# Side-chain edits in a minibinder against an NBR1-Ig-like domain-containing protein

The target was an NBR1-Ig-like domain-containing protein from Thermomonosporaceae.

Target sequence: MRASNPPAAPPRHRGDAATFIADITLPDCTRVGTGKTVTKVWRLKNSGKVPWEGYSLRRIDVPQRADQCQTISDVPIDDTRPGKMVDIRTDITTPRKPGLCYVRFKMVDASGKVAFPGSRPVNFQIIVQ

Starting binder sequence: NKMSAEQLEQLEKNPKDYRALLMSVFKEMIEVLKEEGDSEEILELIAEIKKMMKKISKLSDKEFVKFVKKNYKGIEKMLKKFSEIKNQ

Co-folded model of the target and the binder:
Amino acid sequence: MRASNPPAAPPRHRGDAATFIADITLPDCTRVGTGKTVTKVWRLKNSGKVPWEGYSLRRIDVPQRADQCQTISDVPIDDTRPGKMVDIRTDITTPRKPGLCYVRFKMVDASGKVAFPGSRPVNFQIIVQ
Amino acid sequence: NKMSAEQLEQLEKNPKDYRALLMSVFKEMIEVLKEEGDSEEILELIAEIKKMMKKISKLSDKEFVKFVKKNYKGIEKMLKKFSEIKNQ
């Protein structure tokens, strides 16, 4: 018997939820020069019931190709209580080669496990030129 | 939207470099789209990008400059469609 479309995977912790609010810096397709370091800021909301303590955004586009934007692997997220917003900041270093940088991150809990396996990755998308 | 003065200068002074930039961006867009899925919308955009890449690869530098100036809005629409798909 064929089931209907399965629901998105639940959060790792019951009642946990995140809502993307805004790209505070570097909206999609922002043009950045080669060999530059710029700061990406995402704003997210803890829209669930689980406090975020020791959470990070983990880069999933790995290994980091030399012709791609370089970042740290785990971007720390400040402790964030349910209902509160948080700005998550990381430096991006653009390569010497012009092109598109599209880099994705998944939120992980303090143990390093993906918190929202059914959610789209957080990302940045810039044009290096 | 129209090209900025800086973009126009780069295109006219360094058309080979500008062509390489566009080709690199388009190649990466296709790779990202393939990872996003195989919906009709995704497949149509990939085909549109491939058609654009084929067209510009055959142009002389002078023809390329003219083509980009004429088709800048279409190129920007392609980038917007890409951004919208990945942010669904």
């Amino acid at each position: 018997m064929r089931a209907s479309n399965p629901p998105a995977a639940p959060p790792r912790h019951r009642g946990d939820a995140a809502t993307f609010i805004a790209d505070i810096t570097l909206p999609d397709c922002t043009r950045v020069g080669t060999g530059k370091t710029v700061t990406k800021v995402w704003r997210l909301k803890n829209s669930g019931k689980v406090p975020w303590e020791g959470y990070s955004l983990r880069r999933i586009d790995v290994p980091q190709r030399a012709d791609q934007c370089q970042t740290i692997s785990d971007v720390p997220i400040d402790d964030t209580r349910p209902g509160k917003m948080v700005d998550i900041r990381t430096d991006i270093t653009t390569p010497r080669k012009p092109g598109l940088c599209y880099v994705r991150f998944k939120m992980v809990d303090a143990s390093g496990k993906v918190a929202f396996p059914g959610s789209r990755p957080v990302n940045f998308q810039i044009i290096v030129q | 939207n129209k090209m900025s003065a800086e973009q126009l200068e780069q295109l006219e002074k360094n058309p080979k470099d500008y062509r390489a930039l566009l080709m690199s961006v388009f190649k990466e867009m296709i790779e990202v789209l393939k990872e996003e899925g195989d919906s009709e919308e995704i497949l149509e955009l990939i085909a549109e990008i491939k058609k654009m890449m084929k067209k510009i690869s055959k142009l002389s530098d002078k023809e390329f400059v003219k083509f980009v100036k004429k088709n800048y809005k279409g190129i920007e629409k392609m980038l917007k469609k890409f951004s919208e798909i990945k942010n669904q």

All structures and changes in binding described here were predicted by computation, and none was measured experimentally.

## 1. V32F

The V32F edit, in helix 2 of the binder, was predicted to be damaging. In the starting design, V32 had rested against Y102, a strand residue of the target. With phenylalanine in its place, the complex could not be modelled reliably, so the new contacts were unknown. An aromatic ring can be a good partner for tyrosine, but it needs much more room than valine, and this site may have lacked the space. The starting design remained the current lead.

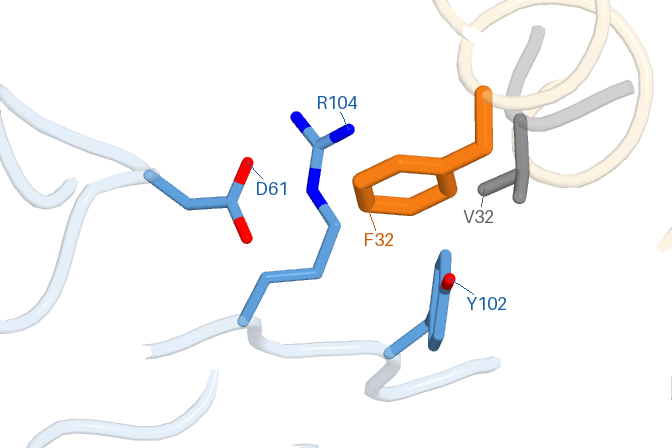
The V32F edit near target D61, Y102 and R104, with the old side chain in gray, the new one in orange and target residues in blue. Here and below, any dashes link polar atoms that lie close in one sampled model; the discussion ignores those that don't recur across predictions.

## 2. K86V

Predicted binding was greatly improved by K86V, in helix 4. The lysine had lain against target Y102. Valine preserved that contact, and its backbone also formed a hydrogen bond with R120, in a target loop. A short, nonpolar side chain may have settled against the tyrosine more easily than a long, flexible one, while removing a positive charge from the neighbourhood of the arginine. Since the new bond involved the main chain, any contribution from the side chain to it was indirect. This variant became the current lead.

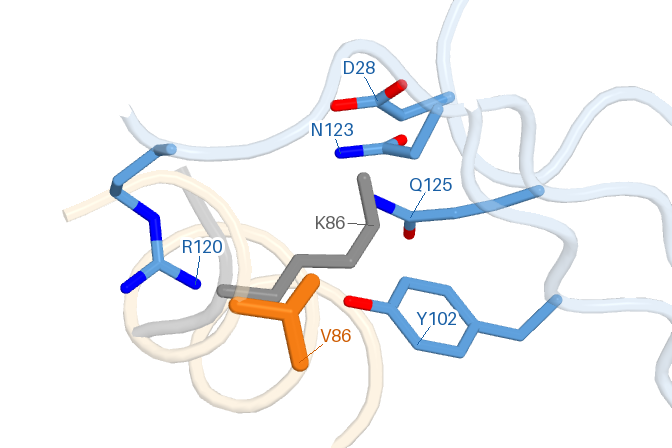
The K86V edit, shown with target D28, Y102, R120, N123 and Q125.

## 3. E40K

E40K, in helix 3, left predicted binding essentially unchanged. Neither the glutamate nor the lysine made a consistent contact with the target, which probably explained why even a reversal of charge mattered so little. The edit was not retained.

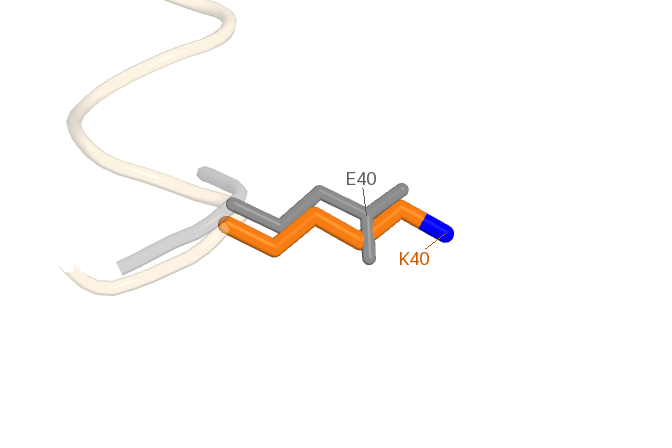
The E40K edit, with no target residue near enough to be drawn.

## 4. V86W

The V86W variant scored far below the current lead. Valine at this helix 4 position had provided the contact with target Y102 and the backbone hydrogen bond to target R120, whereas the tryptophan variant yielded no dependable binding arrangement. Both residues are hydrophobic, so that property alone was evidently insufficient. The large indole ring may have prevented the helix from approaching the target closely. V86 was kept.

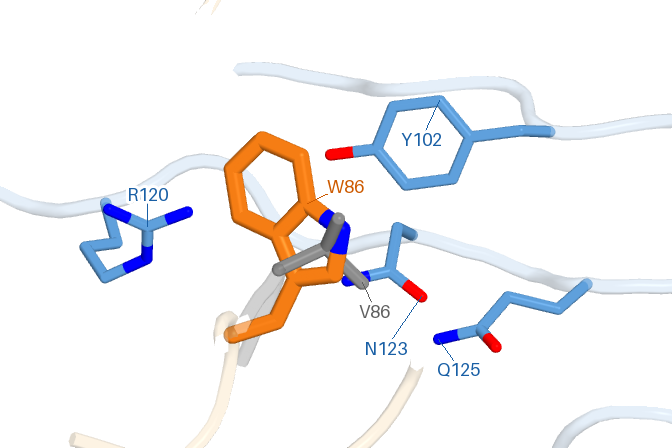
The V86W variant overlaid on the earlier design's pose, beside target Y102, R120, N123 and Q125.

## 5. N87A

N87A, near the end of helix 4, was disfavored by the calculation. The asparagine had formed hydrogen bonds with target D28 and N123, but alanine, which has no polar side-chain atoms, only grazed target R120 and N123.

The neighbouring binder residues also changed partners. S83 lost its hydrogen bond to target D28 and gained one to Q125, the V86 backbone gained a bond to target N123, and the Q88 backbone lost its bond to target R120. The new bonds apparently did not make up for those lost, suggesting that N87 helped to position this whole end of the helix. The asparagine was retained.

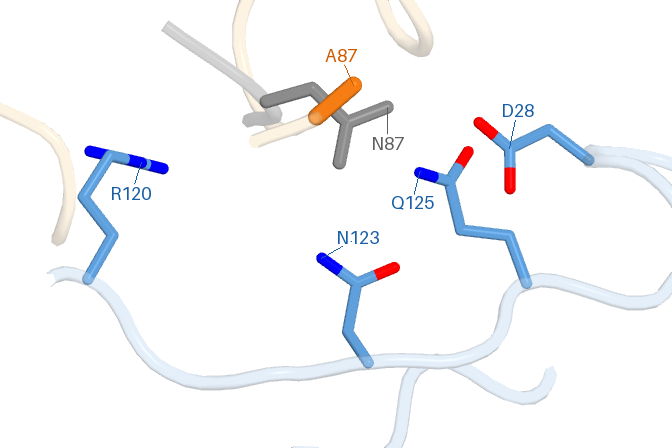
The N87A edit among target D28, R120, N123 and Q125.

## 6. E28W

With E28W in helix 2, the design was expected to be a much weaker binder. In the current lead, E28 lay against L100 on a target strand. Tryptophan might have seemed a natural partner for leucine, but the variant could not be placed on the target with confidence. One possible explanation was that a broad, rigid ring fitted poorly between L100 and the nearby polar target residues R65 and Q68. The edit was discarded.

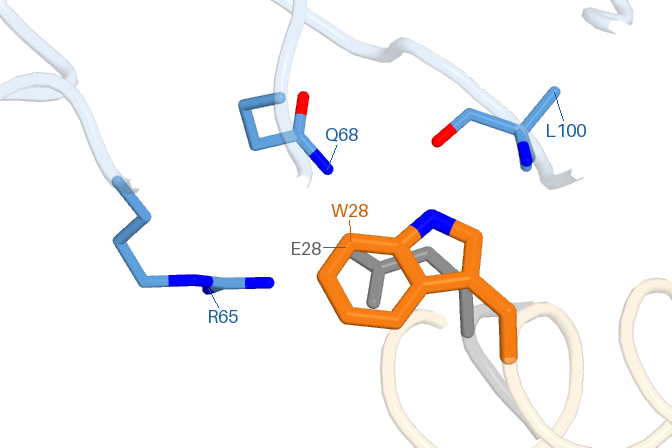
The E28W edit, shown with target R65, Q68 and L100.

## 7. L79N

L79N, in helix 4, was predicted to be severely damaging. The leucine had been seated against target C29 and I127, while asparagine made only glancing contact with these residues and with target R31. Although the two side chains are similar in size, an amide pays a cost for leaving water unless it finds hydrogen-bond partners, and isoleucine's side chain offers none. The result suggested that this patch required a nonpolar partner, and L79 stayed in place.

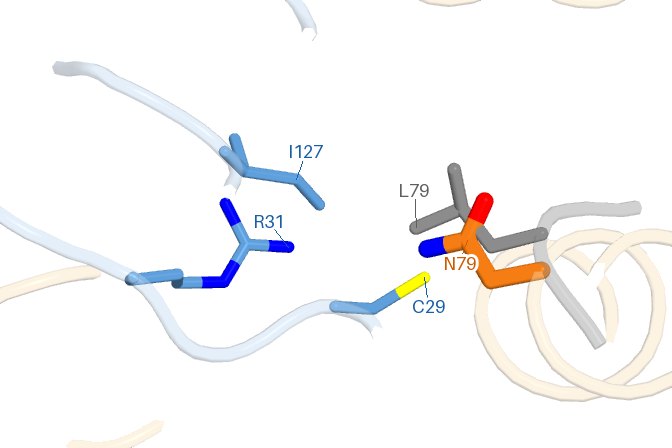
The L79N edit beside target C29, R31 and I127.

## 8. E28R

The calculation strongly favored E28R, in helix 2. Where glutamate had simply rested against target L100, arginine lay against both L100 and Q68, and formed hydrogen bonds with Q68 and the backbone of target Y102. Elsewhere on the binder, E31 gained a salt bridge with target R65.

The edit also placed a positive charge close to R65, which would ordinarily be unfavorable. The added interactions apparently outweighed that repulsion, and the nearby E31 may have softened it. Arginine plausibly suited the site because its long aliphatic stem could cover the leucine while its guanidinium group reached polar partners beyond. The E28R/K86V variant became the current lead.

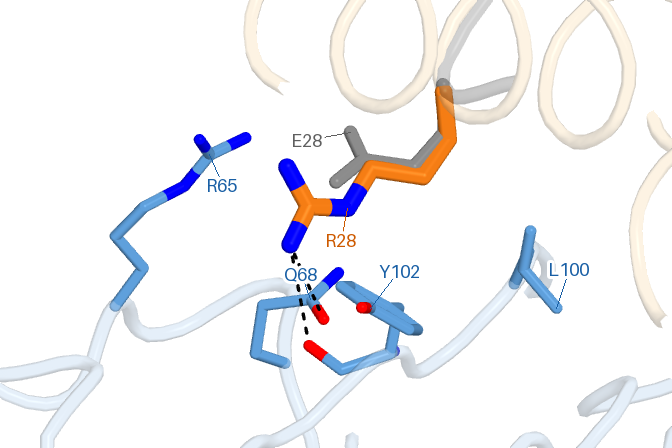
The E28R edit, shown with target R65, Q68, L100 and Y102.

## 9. I56L

I56L, in helix 3, was predicted to be tolerated, scoring about level with the current lead. Neither isomer engaged the target in a sustained way. In the variant, binder E35 lay close to the like-charged target D61, but this had no evident cost. The conservative exchange offered no advantage and was not carried forward.

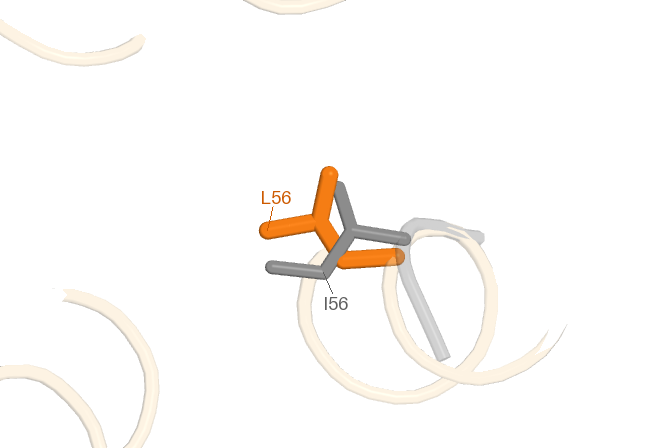
The I56L edit, which had no target residue close enough to be shown.

## 10. S24V

Predicted binding was reduced by S24V, in helix 2. The serine had formed a hydrogen bond with the backbone of target P98. Valine, lacking a hydroxyl, could not reproduce it and only brushed target P98 and G99.

The losses extended along the helix: R28 gave up its hydrogen bonds to target Q68 and the Y102 backbone, and binder E31 lost its salt bridge with target R65. A small polar residue at position 24 therefore appeared to help align helix 2 for these more distant interactions. S24 was kept.

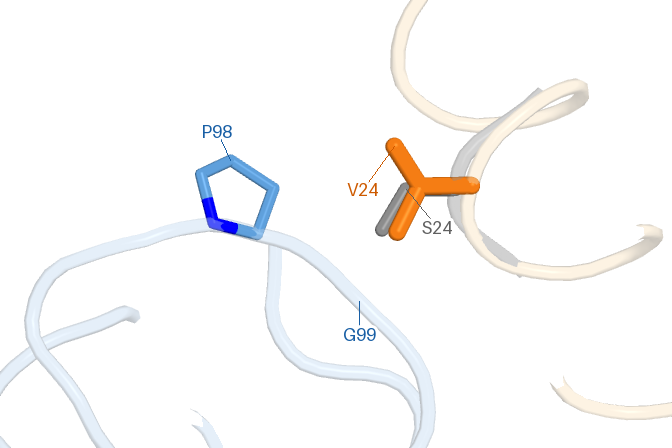
The S24V edit next to target P98 and G99.

## 11. R28K

The R28K variant scored below the current lead. Lysine at this helix 2 position still touched target L100, but it lacked the arginine's contact with Q68 and its hydrogen bonds to Q68 and the Y102 backbone. The salt bridge between binder E31 and target R65 also disappeared. Because the charge was conserved, the comparison suggested that arginine's value lay in its reach and its flat array of hydrogen-bond donors. R28 was retained.

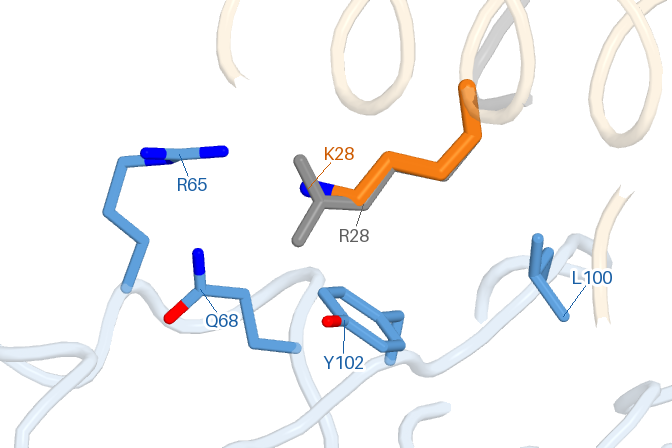
The R28K edit, shown with target R65, Q68, L100 and Y102.

## 12. V25D

V25D, in helix 2, was heavily disfavored by the calculation. The valine had nestled against G99 and L100 on a target strand, and no trustworthy model of the complex emerged once it was replaced. Aspartate would probably have had to bury its charge against this nonpolar surface, and it is also a poor residue for the middle of a helix. The current lead kept its valine.

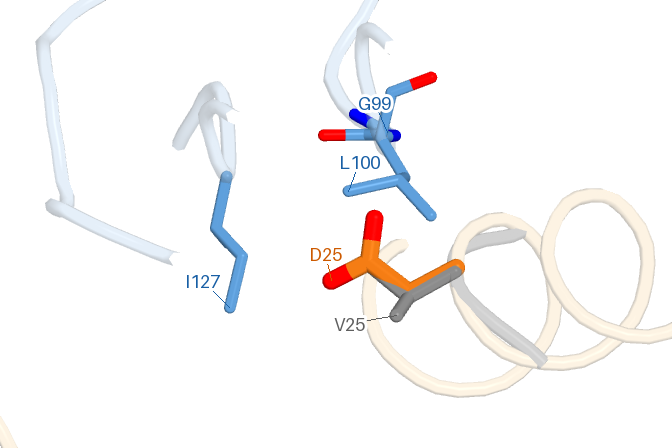
The V25D variant superimposed on the earlier design's pose, with target G99, L100 and I127.

## 13. E35Q

Predicted binding was about the same after E35Q, in helix 2. The glutamate had formed a salt bridge with target R104, whereas the neutral glutamine made only slight contact with target D61, Y102 and R104. The bridge thus seemed to contribute little overall, perhaps because the attraction to R104 was partly offset by the nearby acidic D61. With no gain from the edit, E35 remained.

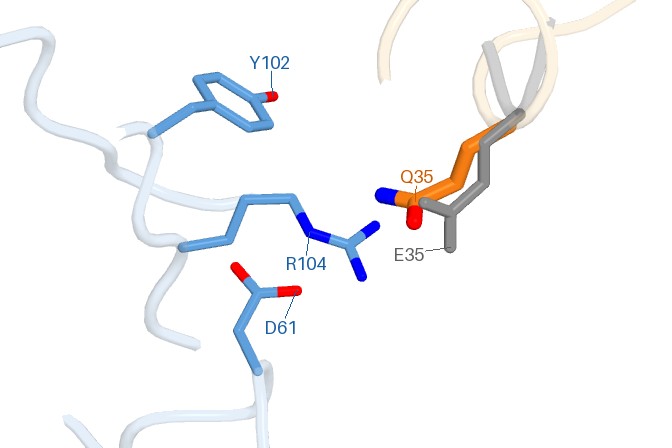
The E35Q edit near target D61, Y102 and R104.

## 14. V86K

V86K, which restored the original helix 4 residue, was expected to give a far weaker binder than the current lead. Lysine lay against target Y102 and Q125, but the backbone hydrogen bond that V86 had made with target R120 was absent. Binder E35 also came close to the like-charged target D61.

The preference for valine over lysine therefore held with either glutamate or arginine at binder position 28. Together with the tryptophan variant, this pointed to a site suited to a compact, uncharged side chain. V86 was again retained.

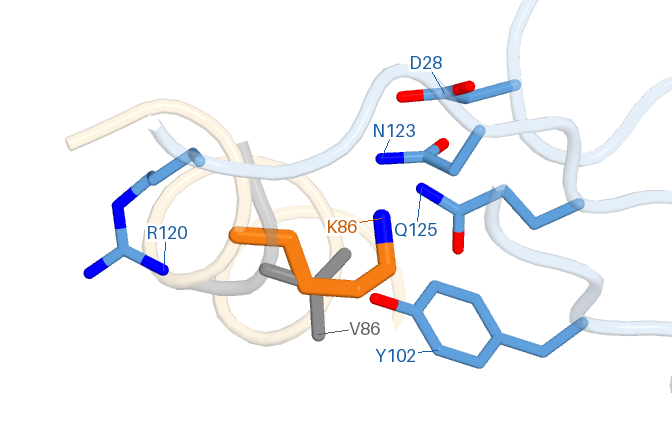
The V86K edit, shown with target D28, Y102, R120, N123 and Q125.

## 15. E76N

The calculation was largely indifferent to E76N, in helix 4. The glutamate's salt bridge with target R31 gave way to a marginal contact between asparagine and the same residue. Ion pairs that are open to water often add little net stability, which may have been the case here. The edit was not adopted.

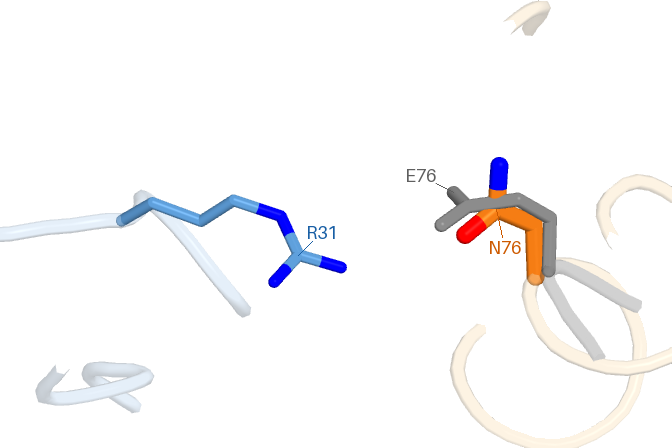
The E76N edit beside target R31.

## 16. N87H

N87H, at the end of helix 4, was predicted to be highly damaging. The asparagine's hydrogen bonds to target D28 and N123 were lost, and histidine merely skimmed D28, R120 and N123. Binder S83 also lost its bond to target D28, as it had in the alanine variant. Histidine can donate and accept hydrogen bonds, but its larger ring presumably could not present those groups where the amide had. Both replacements suggested a need for asparagine's particular geometry, and N87 was kept.

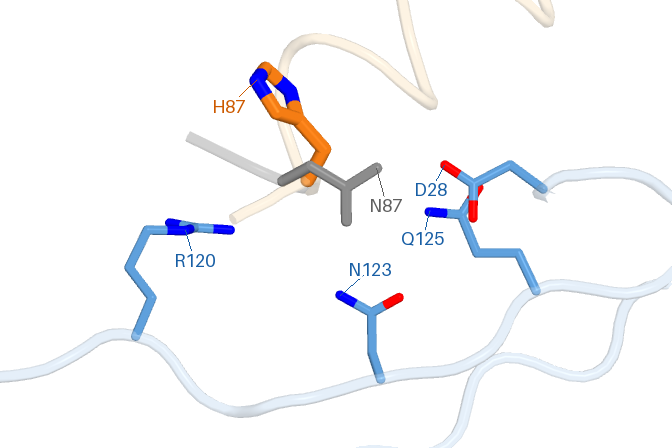
The N87H edit among target D28, R120, N123 and Q125.

## 17. R28S

R28S, in helix 2, reduced predicted binding. Serine maintained contact with target L100 but lost the interactions with Q68 and the Y102 backbone, and binder E31 no longer paired with target R65. Removing the positive charge near R65 did not compensate. The side chain was probably too short to reach the arginine's partners, and the edit was set aside.

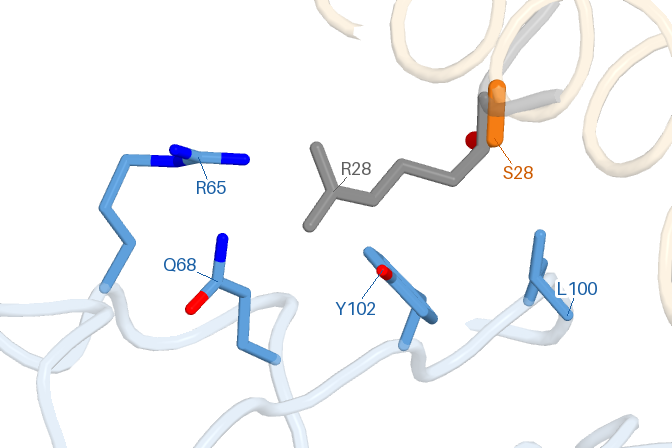
The R28S edit, shown with target R65, Q68, L100 and Y102.

## The final design and the preferences of the target

The best design overall was E28R/K86V, which scored far above the starting design and had a confidently predicted interface.

Final binder sequence: NKMSAEQLEQLEKNPKDYRALLMSVFKRMIEVLKEEGDSEEILELIAEIKKMMKKISKLSDKEFVKFVKKNYKGIEKMLKKFSEIVNQ

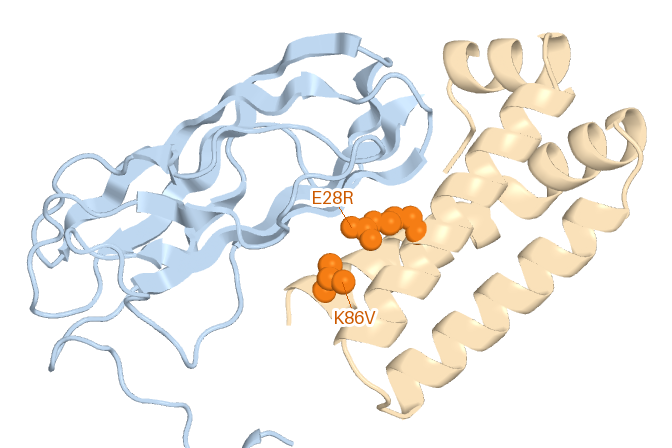
The final complex, with the target in pale blue, the binder in pale orange and the side chains that differ from the start as orange spheres.

Helices 2 and 4 carried most of the modelled interface. The predictions favored small or moderately sized aliphatic side chains at its nonpolar contacts: binder V25 against target G99 and L100, V32 and V86 against Y102, and L79 against I127. Binder L21 and F82 also lay against the target, at P98 and Q129 and at L100 respectively, but were never varied.

Among the polar positions, the predictions favored serine at 24 for the target P98 backbone, arginine at 28 for target Q68 and the Y102 backbone, and asparagine at 87 for target D28 and N123. Replacing any of these also disturbed bonds made by neighbouring binder residues. By contrast, the salt bridge from either E35 or E76 could be given up with little predicted effect, and the edits at positions 40 and 56 in helix 3 were tolerated.

The calculations argued against large aromatic rings at binder positions 28, 32 and 86, a charge at 25, lysine at 86 and a polar amide at 79. They also disfavored replacing S24, R28 or N87 with side chains that failed to reproduce their hydrogen bonds, even when the substitute kept the same charge or remained polar.